Researcher: The target is a bacterial zinc finger Ogr/Delta-type domain-containing protein: MTEQDKTICPHCNTKMKRWESPATYSWGTDHLYICFNDECEYYKRSWDFTLKKIGIKAGYRHRYDPNTGQLGPFPVNTPLAGKDGIVEE

The starting nanobody is: EVQLVESGGGLVQPGRSLTLSCAASGFSSGIYFHGWYRQAPGKQRELVAAILGPLIFYIDSVRGRFTISRDNAKNSIYLQMNSLRPEDTALYYCARGRISELDFNSRFYWGQGTQVTVSS

Modeller: All structures and binding outcomes here are computed predictions, not assay measurements.

Researcher: With each chain numbered sequentially, the first step is F57Y in CDR2. Binder Phe57 rests against target Ile56 and Ala58. Is binding tighter or looser afterwards?

Modeller: Looser, by prediction, so Phe57 stays. Tyrosine keeps target Ile56 but loses Ala58, perhaps because its hydroxyl fits this nonpolar spot poorly.

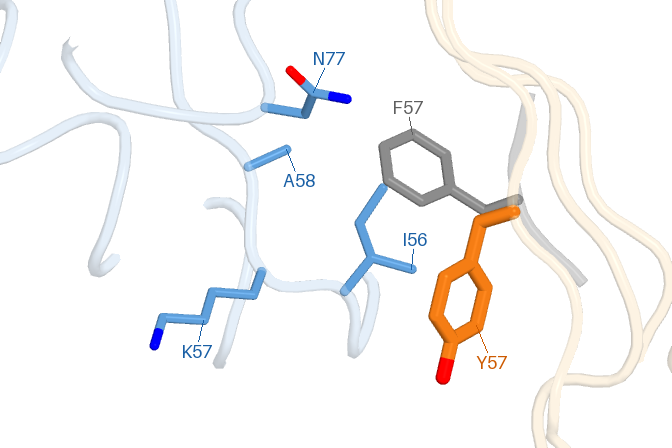
F57Y, with the old side chain gray, the new one orange, and target Ile56, Lys57, Ala58 and Asn77 blue. In every panel, a dashed line is a polar contact in that particular model; the discussion ignores those that don't recur across predictions.

Researcher: Leu52 in CDR2 touches target Pro75. How is binding affected by L52F?

Modeller: Positively, in the prediction, and L52F enters the parent sequence. Phe52 keeps target Pro75 and also reaches Ile56 and Tyr60, so the ring probably fills hydrophobic space that leucine leaves open.

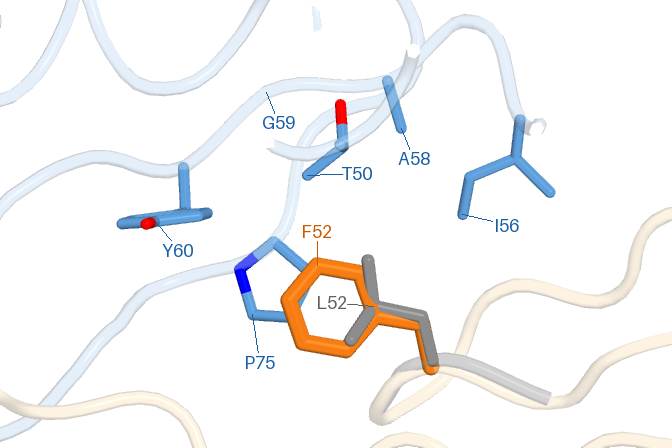
L52F beside target Ile56, Tyr60 and Pro75.

Researcher: Gly97 in CDR3 makes no lasting target contact. How does the G97M variant bind compared with the parent sequence?

Modeller: It is predicted to bind more tightly, and the mutation is kept. Met97 lies against target Phe49, Lys53 and Ile54. Its flexible, nonpolar side chain likely covers a helix surface that glycine cannot reach.

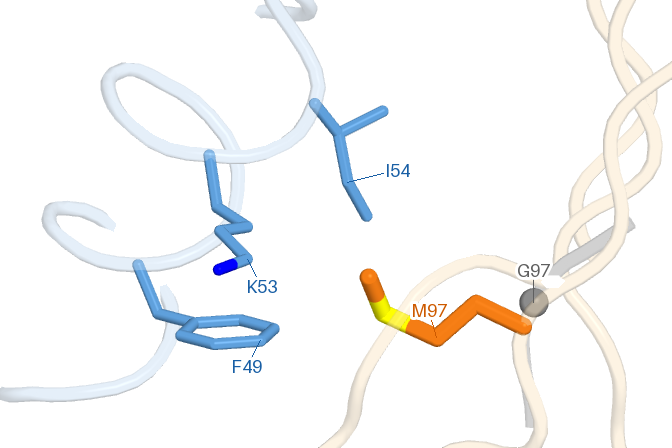
G97M beside target Phe49, Lys53 and Ile54.

Researcher: Gly53 in CDR2 only grazes target Pro75. Tighter or looser after G53D?

Modeller: Neither, really, as modelled, so Gly53 stays. Aspartate hydrogen-bonds to target Ser26, while binder Pro54 loses target Pro75. The gain and loss may cancel.

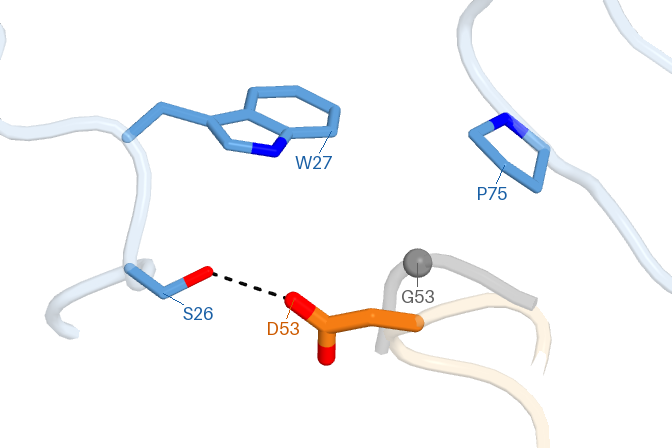
G53D near target Ser26, Trp27 and Pro75.

Researcher: Binder Phe52 touches target Ile56, Tyr60 and Pro75. What does F52I do to binding?

Modeller: It greatly weakens predicted binding, so Phe52 remains. Isoleucine retains only target Pro75, probably being too short to span the site. Binder Phe33 also loses target Ile56, and the backbones of binder Ser100 and Glu101 lose hydrogen bonds to target Tyr42 and His11, respectively.

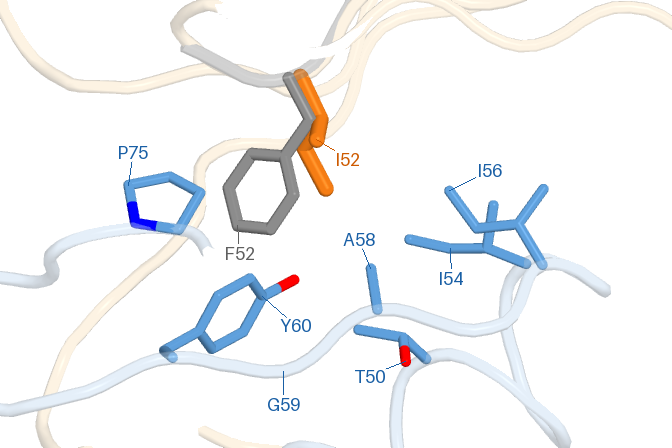
F52I beside target Ile56, Tyr60 and Pro75.

Researcher: F52V puts valine in place of the same ring, against target Ile56, Tyr60 and Pro75. Describe its binding relative to the parent sequence.

Modeller: It is computed to bind far more weakly and is dropped. Valine also reaches only target Pro75, and the same backbone hydrogen bonds disappear. Short side chains branching near the backbone seem poorly suited here.

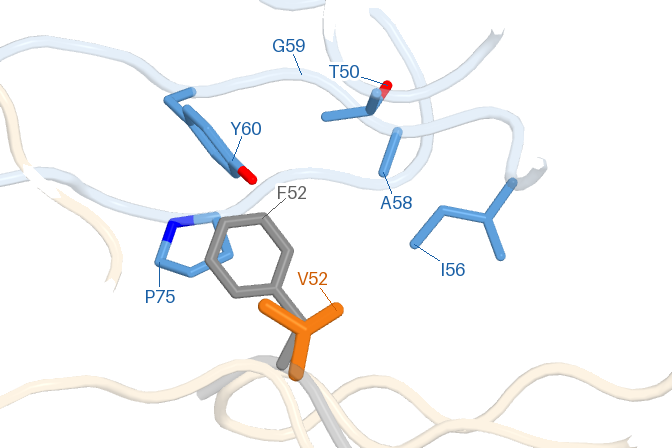
F52V beside target Ile56, Tyr60 and Pro75.

Researcher: Ile31 in CDR1 sits against target Trp27 and Pro73. Tighter or looser after I31F?

Modeller: Tighter, by prediction, so I31F joins L52F and G97M in the parent sequence. Phe31 keeps those contacts and adds target Pro75, while binder Leu55 gains target Tyr25. Aromatic faces pack well against proline and tryptophan, which may explain the improvement.

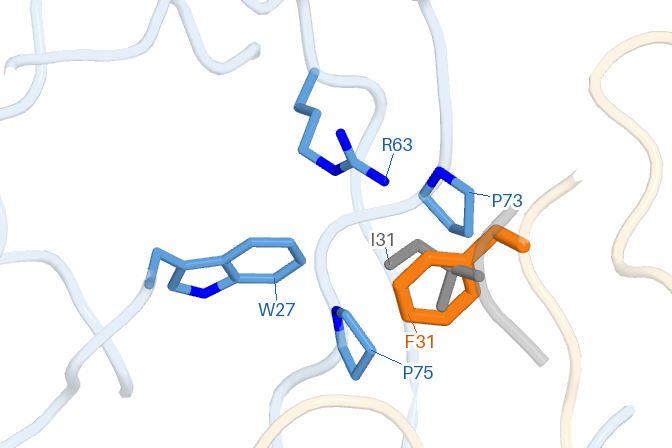
I31F among target Trp27, Arg63, Pro73 and Pro75.

Researcher: The binder's own Ile56, in CDR2, has no stable target contact. How is binding affected by I56L?

Modeller: It isn't, really, in the prediction, and isoleucine stays. Leucine makes no stable contact either, which likely explains the indifference, although neighbouring binder Phe57 picks up target Ala58.

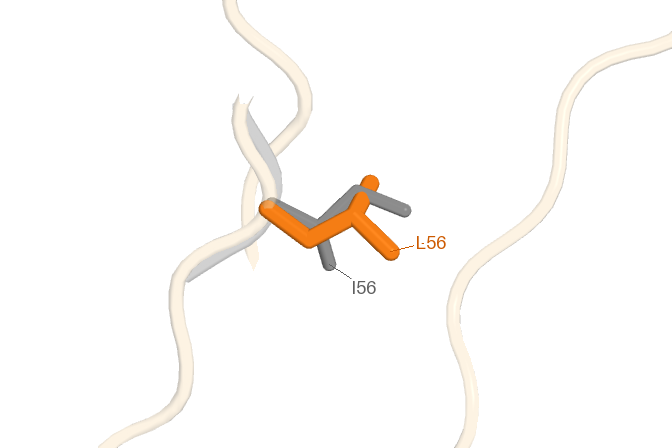
I56L in the binder, with no target residue close enough to draw.

Researcher: His34 in CDR1 also lacks a steady partner on the target. How does H34S compare with the parent sequence?

Modeller: It is expected to bind about as well, and is not adopted. Serine likewise stays out of regular contact, suggesting that this position contributes little directly.

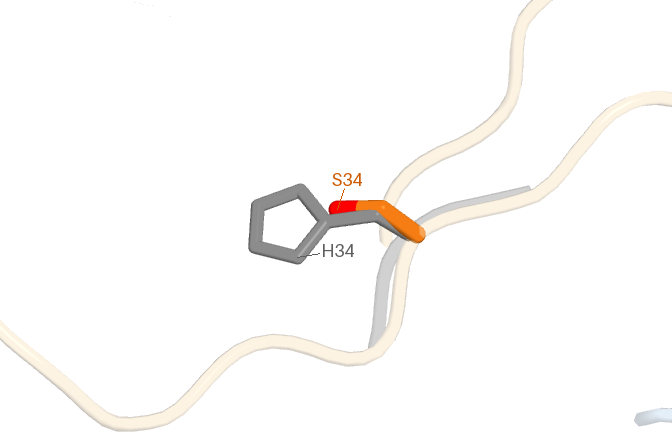
H34S, with no target residue near enough to show.

Researcher: Phe108 in CDR3 leans on target Ile54. Tighter or looser after F108P?

Modeller: Neither, by prediction, so Phe108 stays. Proline merely brushes target Lys53 and Ile54, while binder Phe52 and Phe57 gain target Ala58. Either the lost ring matters little or those contacts compensate.

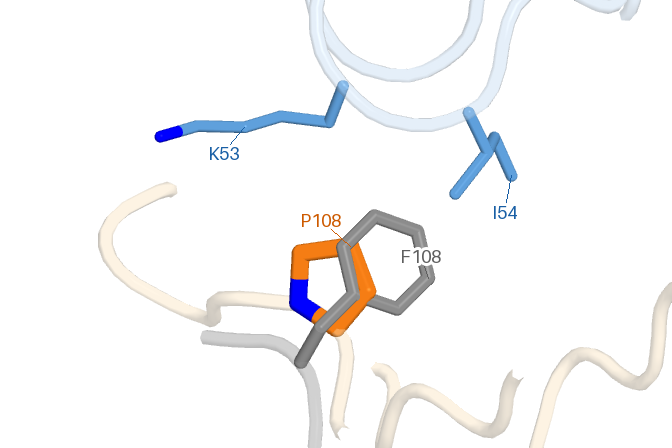
F108P beside target Lys53 and Ile54.

Researcher: F108R swaps that ring on target Ile54 for a positively charged side chain. How does binding respond?

Modeller: Predicted binding hardly changes, and the mutation is left out. Arginine hydrogen-bonds to the backbone of target Lys53, but binder Phe33, Pro54 and Leu55 lose some packing, which may offset the new bond.

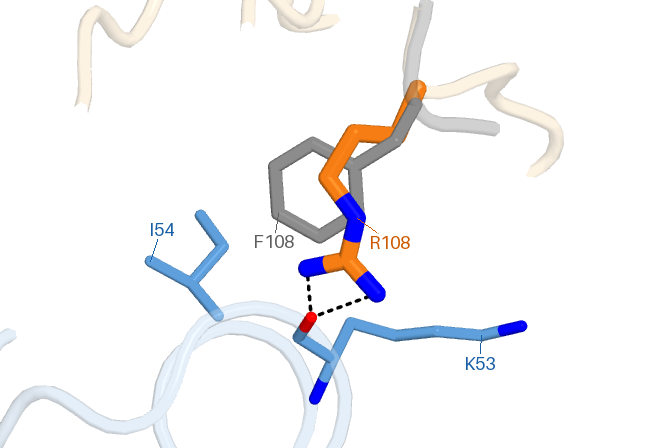
F108R beside target Lys53 and Ile54.

Researcher: Glu101 in CDR3 hydrogen-bonds to target Tyr42 and His62 and touches Leu71 and Gly72. Describe how E101Q binds compared with the parent sequence.

Modeller: Its modelled binding is much the same, so Glu101 stays. Glutamine keeps the packing but changes hydrogen-bond partners, bonding to the backbone of target Leu71 and, through its own backbone, to target His11. The negative charge appears dispensable.

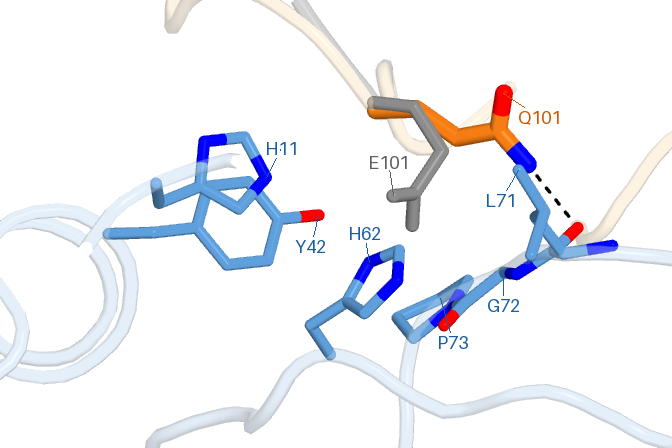
E101Q among target His11, Tyr42, His62, Leu71 and Gly72.

Researcher: The next step, F52L, restores the original leucine where binder Phe52 meets target Ile56, Tyr60 and Pro75. Tighter or looser?

Modeller: Looser, as computed, so Phe52 is retained. Leucine holds only target Pro75, and binder Phe33 loses target Ile56. The CDR3 backbone hydrogen bonds are not lost, which may be why leucine costs less than isoleucine or valine.

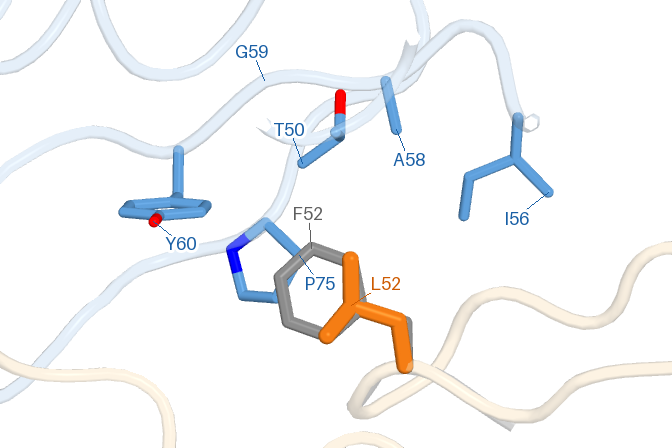
F52L beside target Ile56, Tyr60 and Pro75.

Researcher: Binder Met97 now contacts target Phe49 and Ile54. How is binding affected by M97F?

Modeller: Negatively, in the prediction, so Met97 stays. Phenylalanine touches the same residues plus target Lys53, so the contacts don't explain the decline. Possibly a rigid ring settles against the helix less comfortably.

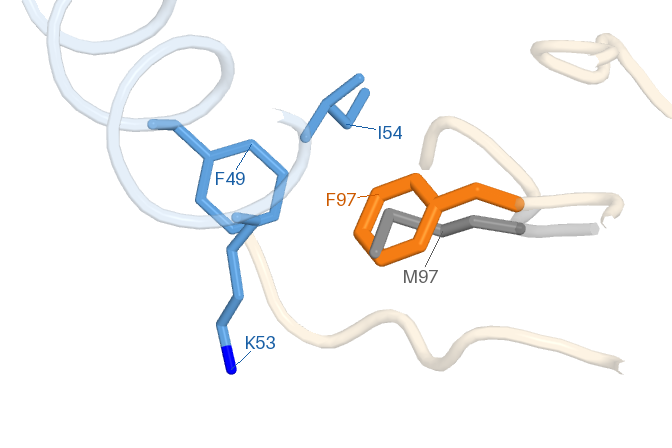
M97F beside target Phe49, Lys53 and Ile54.

Researcher: Phe33 in CDR1 lies against target Ile54 and Ile56. How does F33Y bind relative to the parent sequence?

Modeller: About equally, by prediction, and Phe33 stays. Tyrosine preserves those contacts, suggesting that the ring does the work and the hydroxyl is simply tolerated.

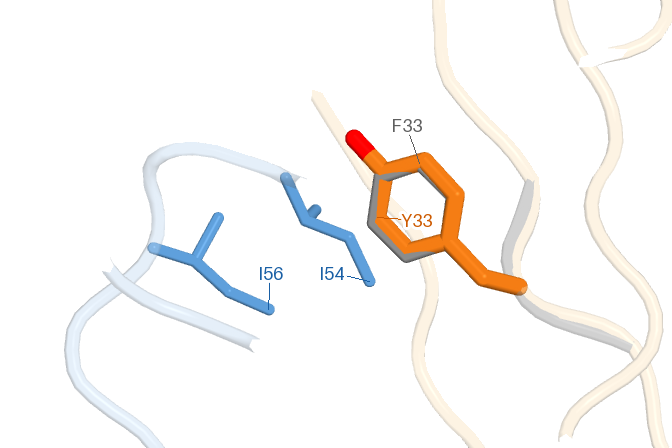
F33Y beside target Ile54 and Ile56.

Researcher: F52W enlarges the binder ring that touches target Ile56, Tyr60 and Pro75. Tighter or looser?

Modeller: Far looser, as modelled, so the parent sequence stands. Tryptophan reaches the same residues, but binder Phe31 loses target Pro73, and binder Pro54 loses target Trp27 and Pro75. Despite some new contacts elsewhere, the extra bulk probably disturbs the neighbouring loops' fit.

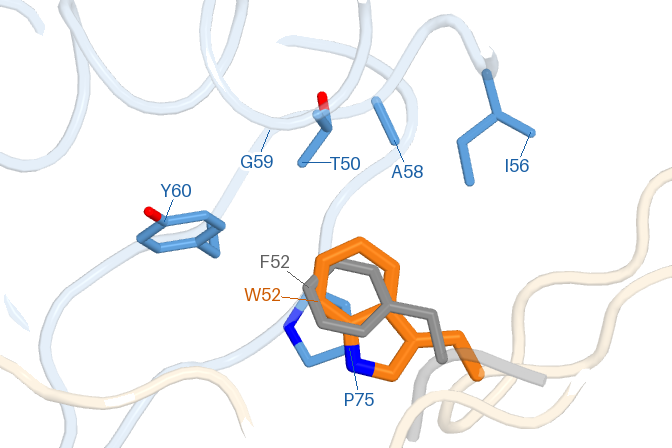
F52W beside target Ile56, Tyr60 and Pro75.

Researcher: M97Q puts a polar side chain where binder Met97 meets target Phe49 and Ile54. How does that affect binding?

Modeller: It weakens predicted binding, and Met97 is kept. Glutamine holds target Phe49 but loses Ile54. Although similar in length to methionine, it carries an amide that likely suits this hydrophobic patch poorly.

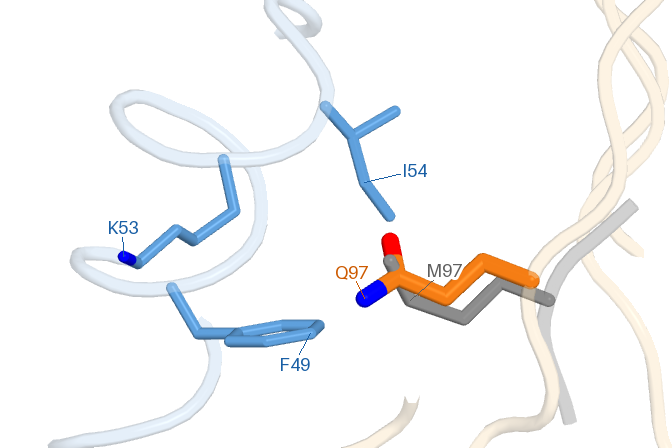
M97Q beside target Phe49, Lys53 and Ile54.

Researcher: Which design is best overall?

Modeller: I31F+L52F+G97M, which has a confidently modelled interface and is predicted to bind far better than the start: EVQLVESGGGLVQPGRSLTLSCAASGFSSGFYFHGWYRQAPGKQRELVAAIFGPLIFYIDSVRGRFTISRDNAKNSIYLQMNSLRPEDTALYYCARMRISELDFNSRFYWGQGTQVTVSS

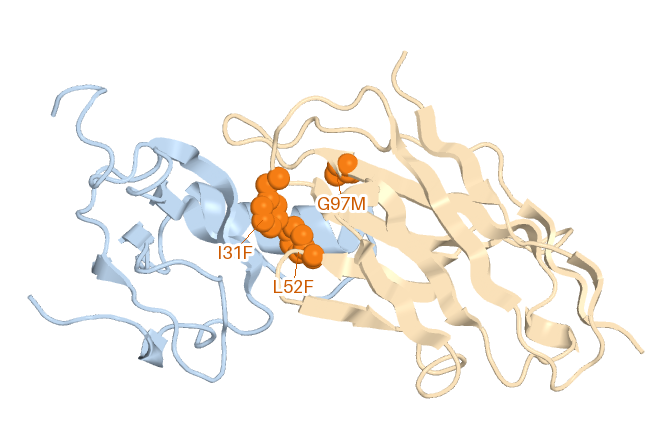
The final complex, with the target pale blue, the binder pale orange, and the side chains from I31F+L52F+G97M as orange spheres.

Researcher: What does this target want from a binder?

Modeller: The predictions favor closely fitted hydrophobic side chains. These are phenylalanine at binder position 31, against target Trp27, Pro73 and Pro75; phenylalanine at 52, spanning target Ile56, Tyr60 and Pro75; and flexible methionine at 97, on target Phe49 and Ile54. Binder position 57 prefers phenylalanine to tyrosine, whereas 33 accepts either.

Binder Pro54, Leu55, Ile99 and Phe104 supply further packing, and Tyr37 and Ser100 supply hydrogen bonds, though no mutation tests them. Binder positions 34, 53, 56, 101 and 108 tolerate the changes tried, and new hydrogen bonds among them bring no clear predicted gain.

The predictions argue against smaller aliphatic residues or tryptophan at binder position 52, and against phenylalanine or glutamine at 97. Added bulk appears to help only where its shape matches the space available.